Side-chain preferences of a minibinder against a DUF4253 protein

The surface covered by this binder was mostly a stretch of beta strands, with aromatic and aliphatic side chains among polar ones and several acidic residues in the adjoining loops. It belonged to a DUF4253 domain-containing protein from Bacillota. All structures here were predicted, and every verdict on binding was computed from them rather than measured.

Target sequence: MNQISESMREFLKDEELEIFDNRQHQFSQLANDEEIIVVINLYGEENLYIQTGAESAVLAFGQWRDEYDNSSEDIARLKADISHILNNESYVWTIINAPSFLVGYVYDHKVQYLPCTNLFDWDYSESKEFFTQIAEEEGQQSFLFWDPHHQQLEPSLFLM

Starting binder, 90 residues: GEVKELNAWGRKTDDGKVKIMVVVQDKDGDPFVYVFSVPDDKNATVTITDDNFTVTVIKEVVYFGGKRYLLVKADANGKEIFFQVVDDDN

This is the structural model for those sequences.
């Protein structure tokens, strides 16, 4: 048990959330100070995954993930990201134009671009121009929201 | 068993290793967790097999643009995910 996990469990204390975690399910390979919390998505197919340790946490949703340290700033950022996802205020933007596979996290008209993650054959890029080029080449795009009934957004040059 | 969903992530640990967490959900949505610990400075392939799943992690060290990247593929019974691990040495 660790302080990040206690903070996250209090933050996620809501009768409308369905949670599977290491306290309900025995995950024998976890270290004593690590926890995994899975927020079950009752609207769509993608769950929200939170791993907490003594000094850091990871948040994952679909193809997007980020890491947070144990500072008050990063814990607040972790809570904000969770809230934005669960309230459909943010989404994961994926562009597939083989061999390119690009991921962005979108909130408030701003995009956090992840590196290209084709581990074995793809060029790496973080630039907005590269994302724009791939999108304009009619790559297959998807917009992953917590609740799939929210509008699918098409990217525009002003949102990139 | 049959995989409904797969997600995974990793982080470096103080002992010069990368800990990779893989969560596999079966057809009923029940989660199973697999943990891998591999050196951060070498390529590695590790497989764990139990009664439910066969889970394989492939991690590669890649240098691009003067930065080091730790790239990972996780596979559970044929379902795959790709991601990178944040590397403090970048």
């Amino acid at each position: 048990m660790n302080q990040i996990s206690e903070s996250m469990r209090e933050f996620l204390k809501d009768e409308e959330l369905e949670i599977f975690d290491n306290r309900q399910h025995q995950f024998s390979q976890l270290a004593n100070d690590e926890e995994i919390i899975v927020v079950i998505n009752l609207y769509g197919e993608e769950n929200l995954y939170i791993q907490t340790g003594a000094e850091s946490a990871v948040l994952a949703f679909g193809q997007w993930r980020d890491e947070y340290d144990n500072s008050s700033e990063d814990i607040a950022r972790l809570k904000a990201d969770i809230s934005h996802i669960l309230n459909n205020e943010s989404y994961v933007w994926t562009i597939i134009n083989a061999p390119s596979f690009l991921v962005g996290y979108v909130y408030d008209h701003k995009v956090q671009y992840l590196p290209c993650t084709n581990l074995f054959d793809w060029d790496y890029s973080e630039s907005k121009e590269f994302f724009t080029q791939i999108a304009e080449e009619e790559g297959q795009q998807s917009f992953l929201f917590w609740d799939p009934h929210h509008q699918q957004l098409e990217p525009s040059l002003f949102l990139m | 068993g049959e995989v409904k969903e797969l997600n995974a992530w990793g982080r470096k640990t103080d002992d010069g290793k990368v800990k990779i967490m893989v969560v596999v959900q079966d057809k009923d949505g029940d989660p199973f967790v697999y943990v891998f610990s591999v050196p951060d400075d070498k390529n590695a392939t590790v497989t764990i097999t139990d009664d439910n799943f066969t889970v394989t992690v492939i991690k590669e060290v890649v240098y691009f643009g003067g930065k080091r990247y730790l790239l990972v593929k996780a596979d559970a019974n044929g379902k795959e995910i790709f991601f990178q691990v944040v590397d403090d040495d970048n």

The binder's first three strands made most of the contacts. Each candidate was built from and compared with the parent, meaning the best design up to that point.

When L71I and V86D were introduced into the binder, predicted binding weakened. In the parent, L71 rested against target L119, while V86 grazed target E67. An aspartate near that glutamate might have been repelled, but the candidate could not be placed reliably on the target, and either substitution could have been responsible.

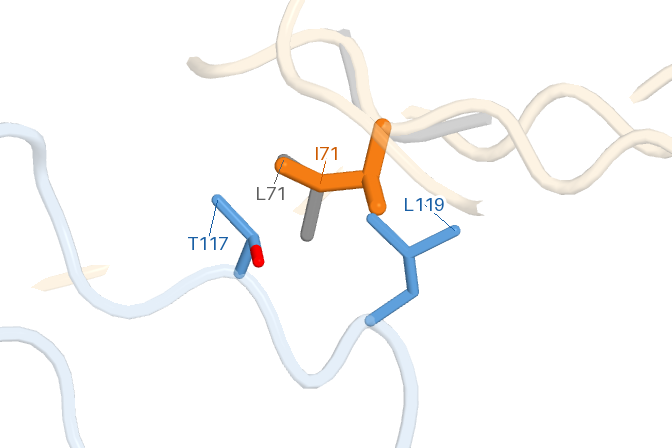
L71I overlaid on the parent's pose near target T117 and L119, with the old side chain gray, the new one orange and target residues blue. Each close-up shows one of several predicted models, with close polar atoms joined by dashes; a bond that most other predictions lack is treated as absent in the text.

Predicted affinity for the R11V variant went up, and it became the parent. The arginine, on the first strand, had only brushed target E34, Q51, S56 and E67; valine made light contact with target V58 and E67. A short, beta-branched residue plausibly suited the strand better than a long, loosely engaged one. Elsewhere, binder F64 replaced F82 against target F120, and binder E5 lost its hydrogen bonds to target N47.

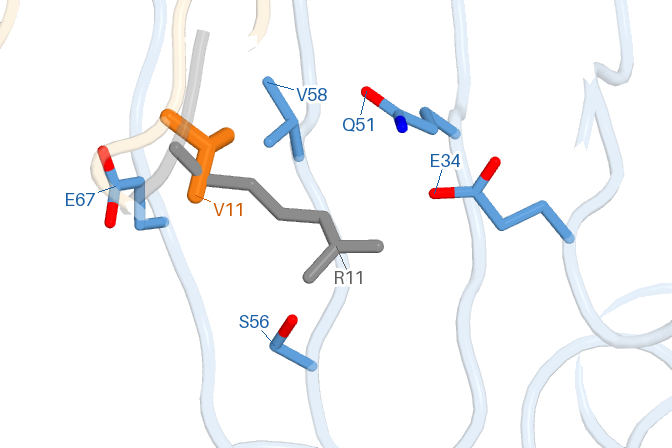
R11V with target E34, Q51, S56, V58 and E67.

V33R with I48P was expected to weaken binding greatly. Binder V33, on the third strand, had sat against target F27 and I36, while I48 hardly reached target Q29. No dependable pose emerged, but a charge on that hydrophobic patch and a proline within the fourth strand were both plausible causes.

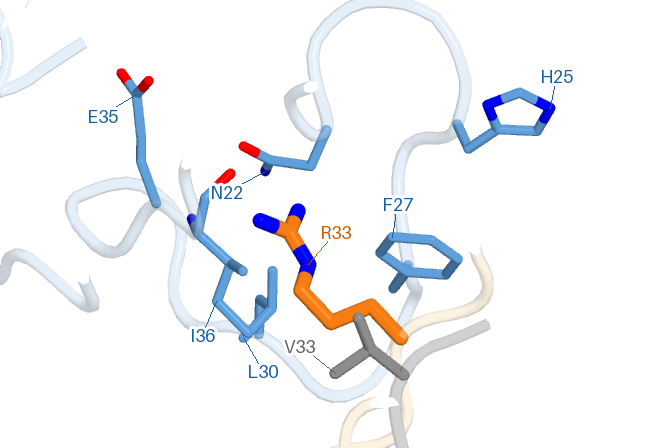
V33R overlaid on the parent's pose, with target residues including F27, L30 and I36.

With W9N in the binder, modelled binding fell sharply. The first-strand tryptophan had covered target I36, Y49, Q51 and V58 and hydrogen-bonded to Q51. The candidate's placement was uncertain, but asparagine was probably too small and polar to replace that broad ring.

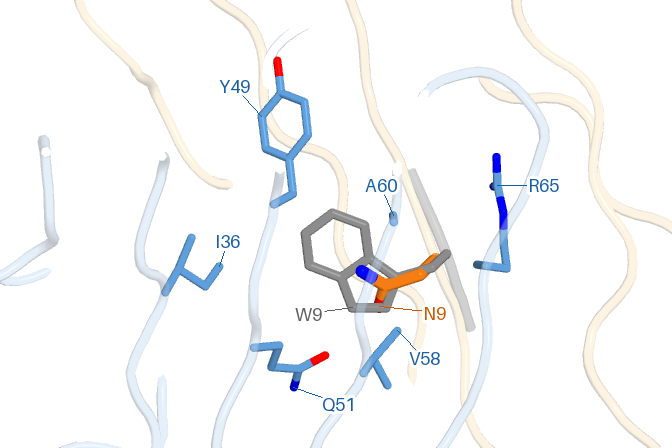
W9N overlaid on the parent's pose, with target residues including I36, Y49, Q51 and V58.

Predicted affinity for the N7T and P31A variant dropped steeply. Binder N7 had lain against target Y49 and hydrogen-bonded to the backbone of target G62, and binder P31 had touched target F20. The replacements may have fallen short of those partners, though there was no trustworthy pose to check.

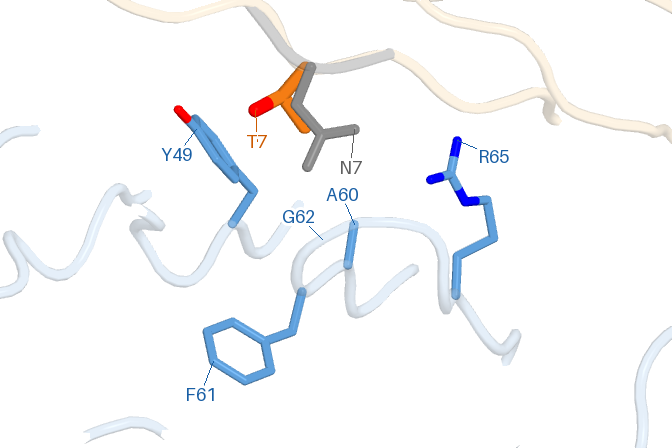
N7T overlaid on the parent's pose near target Y49, A60, F61, G62 and R65.

K19Y with V86S was expected to weaken binding severely. Binder K19, on the second strand, had formed a salt bridge with target E34, whereas the loop residue V86 only skimmed target E67. Tyrosine could not supply that charge, but with two substitutions and no reliable complex, the cause stayed open.

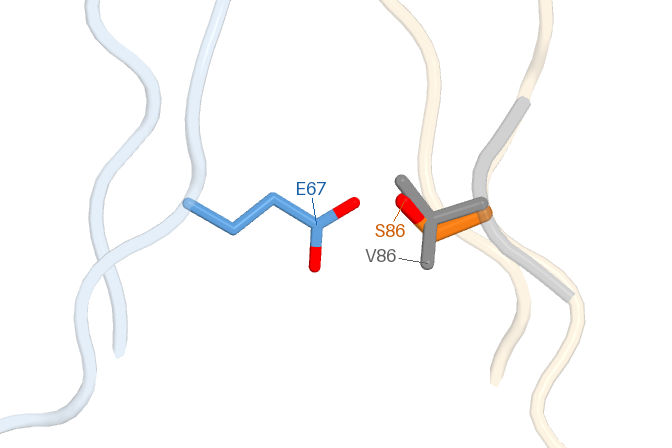
V86S overlaid on the parent's pose beside target E67.

Once V33L and Y69L were introduced, computed binding was far weaker. Binder V33 had contacted target F27 and I36, and Y69, on the sixth strand, had contacted target L119. The new contacts could not be established. Leucine kept position 33 hydrophobic, so shape may have mattered there, unless losing the tyrosine did the damage.

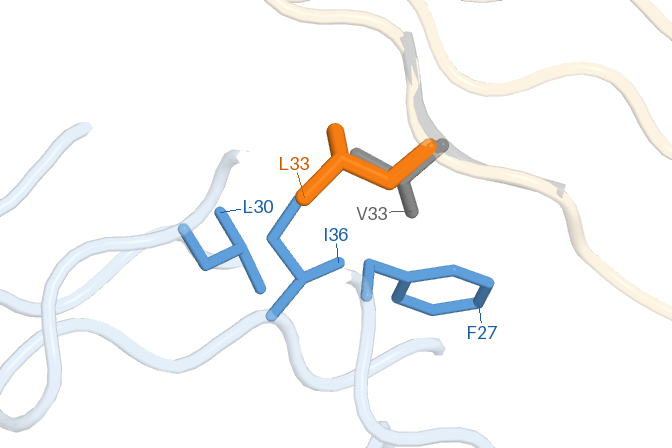
V33L overlaid on the parent's pose near target F27, L30 and I36.

Predicted affinity for the V11R and L71S variant went down. The restored arginine gained a salt bridge to target E67, a hydrogen bond to S56 and packing against V58, while binder position 71 lost its faint contact with target T117. These contacts did not explain the decline, although it agreed with the earlier preference for valine, and serine may also have weakened the binder's sixth strand.

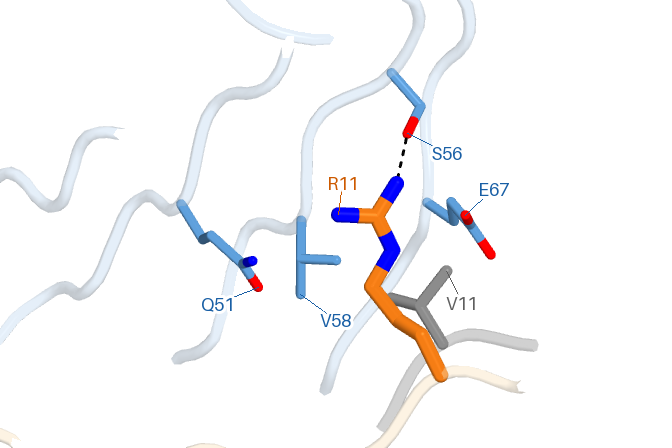
V11R with target Q51, S56, V58 and E67.

M21G with F83I was expected to weaken binding by a wide margin. Binder M21 had leaned on target I36 and Q51, and binder F83 on target R65. The candidate found no convincing placement. Glycine probably left a gap and loosened the second strand, though the lost aromatic ring could also have contributed.

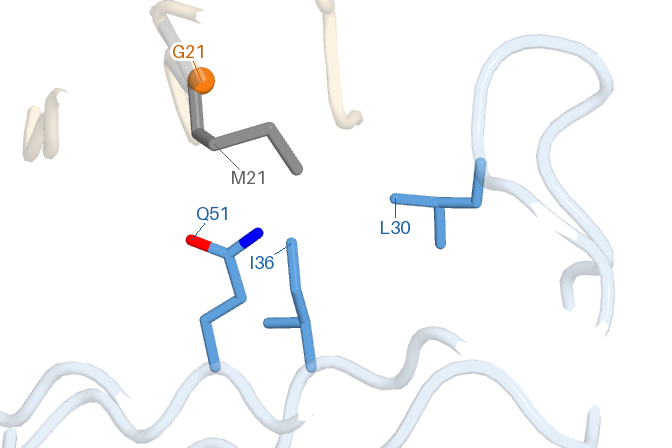
M21G overlaid on the parent's pose near target L30, I36 and Q51.

When P31F and F64I were introduced, predicted binding improved, and both were carried forward. Proline had reached only target F20, but in a shifted pose phenylalanine met target F20, V38, I40 and Y49. Binder position 64 let go of target F120, which binder F82 picked up. Fuller coverage of the hydrophobic patch seemed the likely benefit, although neither substitution was tested alone.

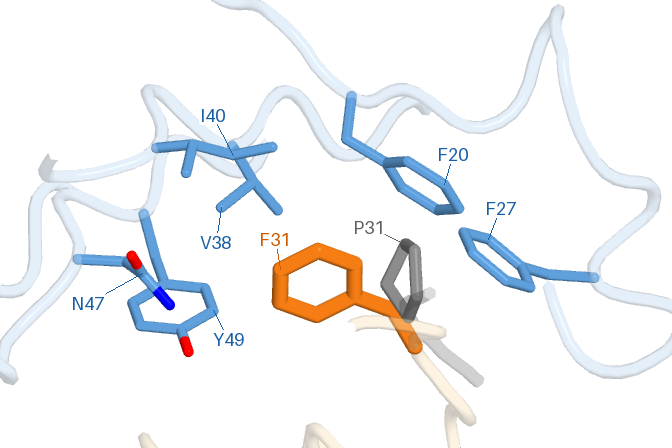
P31F with target residues including F20, V38, I40 and Y49.

Predicted affinity for the W9E and F82L variant fell a long way. Binder W9 had spanned target Y49, Q51, V58 and A60, and binder F82 had met target N118 and F120. No pose was credible, and F82L may have played a part, but the result matched W9N in suggesting that smaller polar residues could not replace the tryptophan.

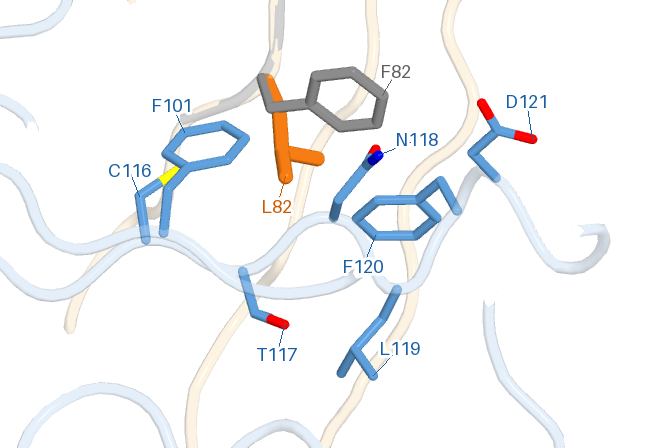
F82L overlaid on the parent's pose, with target residues including F101, N118 and F120.

E5M with V72Y was expected to weaken binding. Binder E5 had hydrogen-bonded to target N47 and Y49, despite lying near the like charge of target E46, and binder V72 had just reached target F120. Neither replacement held a lasting contact. The pose moved, adding backbone hydrogen bonds to target Q63 but separating binder Q25 from target N47 and binder F31 from target Y49. The losses apparently outweighed any relief from repulsion.

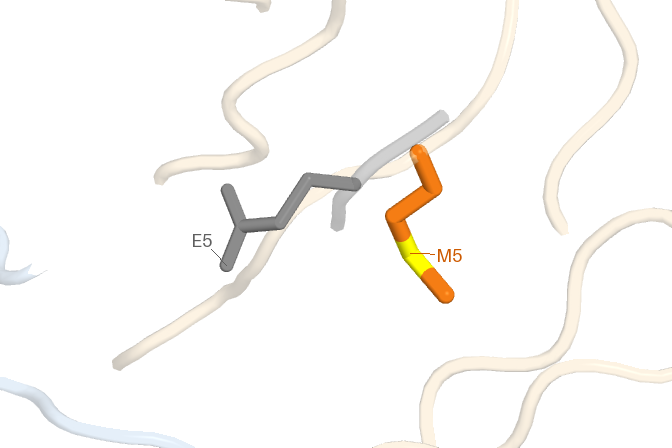
E5M with the parent overlaid on the new pose and no target residue near enough to draw.

With V35I introduced, modelled binding stayed about the same, and the parent was kept. The third-strand valine had both touched target Q29 and bonded to it through the binder's backbone. Isoleucine touched target Q29 and L30 but lacked that hydrogen bond, perhaps an even trade.

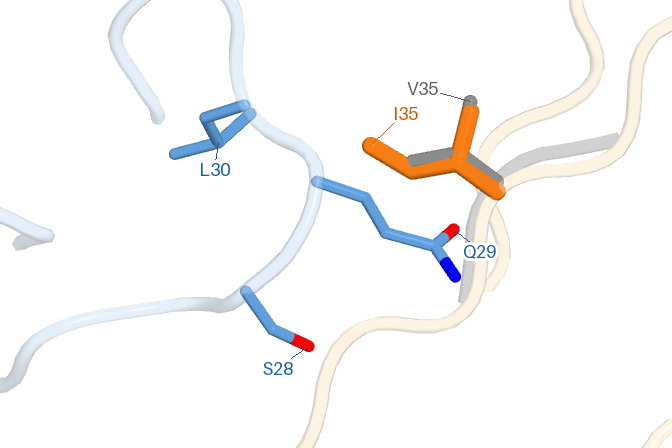
V35I with target S28, Q29 and L30.

Predicted affinity for the Y34H variant declined. Both side chains made only glancing contact with target Q29, so the effect was probably indirect. Binder W9 lost its hydrogen bond to target Q51, and binder F82 exchanged contact with target F120 for a backbone hydrogen bond to target Q63.

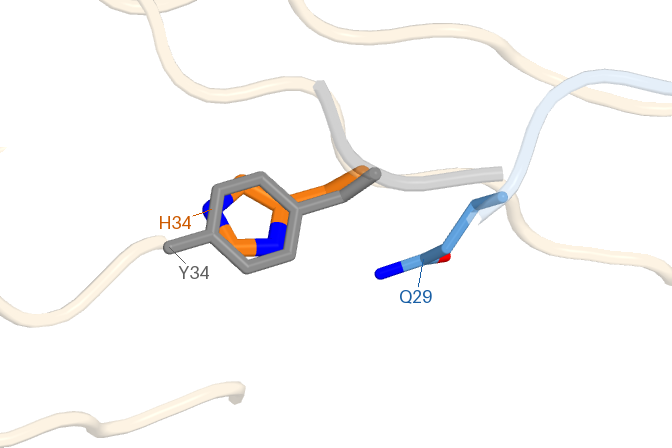
Y34H beside target Q29.

E5N with M21T was expected to improve binding, and this candidate became the parent. Binder N5 gave up the glutamate's contacts for a hydrogen bond to the backbone of target E45, removing the negative charge beside target E46. Binder T21 kept methionine's contact with target Q51 and added a hydrogen bond to it. As the pose adjusted, binder V11 settled against target E67, while contacts from binder F31 to target Y49 and binder F82 to target F120 disappeared. Reduced repulsion, the new bonds or both could have accounted for the gain.

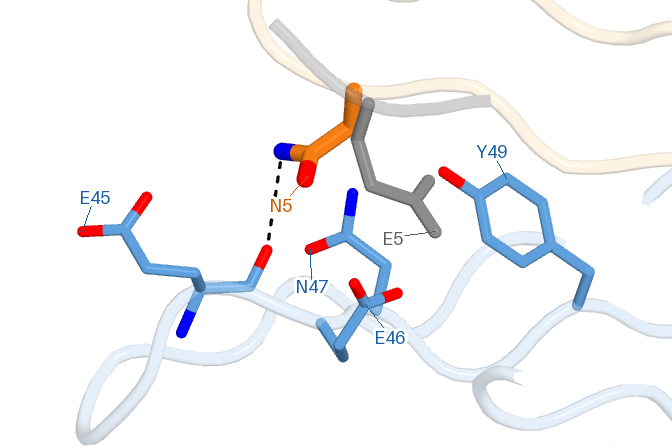
E5N with target E45, E46, N47 and Y49.

When A8R and K19L were introduced, predicted binding hardly changed, and neither was kept. Binder position 8 traded a backbone hydrogen bond to target R65 for a side-chain bond to target Q63, and position 19 lost its salt bridge to target E34. In the altered pose, the backbone of binder G10 bonded to target R65 instead. The salt bridge thus looked dispensable here, making its loss a doubtful sole explanation for the earlier K19Y and V86S result.

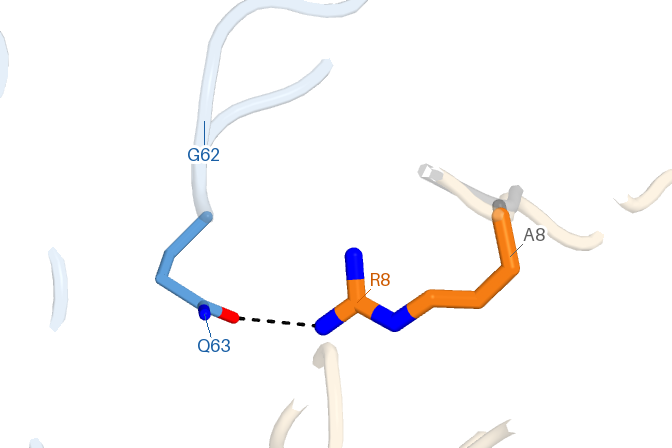
A8R with target G62 and Q63.

The best design overall carried E5N, R11V, M21T, P31F and F64I. It ranked far above the start in predicted binding, and its interface was modelled with confidence.

Final binder: GEVKNLNAWGVKTDDGKVKITVVVQDKDGDFFVYVFSVPDDKNATVTITDDNFTVTVIKEVVYIGGKRYLLVKADANGKEIFFQVVDDDN

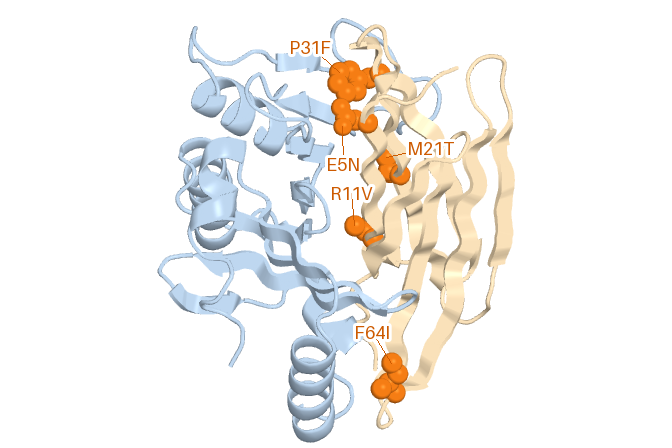
The whole final complex, with the target pale blue, the binder pale orange and side chains that differ from the start as orange spheres.

The predictions favored a hydrophobic center on the binder's strands: tryptophan at 9 over target Y49, Q51, V58 and A60, phenylalanine at 31 against target F20, V38 and I40, and valine at 33 against target F27, L30 and I36. Around it, the preferred design had neutral hydrogen-bonding residues at binder positions 5, 7, 21 and 25, facing target E45, G62, Q51 and N47 respectively. Binder Y69, F82, F83 and Q84 extended the interface.

Single substitutions gave the clearest support, favoring tryptophan at 9, valine at 11 and tyrosine at 34, with valine or isoleucine acceptable at 35. The predictions argued against smaller polar residues at 9 and, less certainly because the substitutions were paired, against glycine at 21, larger or charged residues at 33, proline at 48 and a negative charge beside target E46.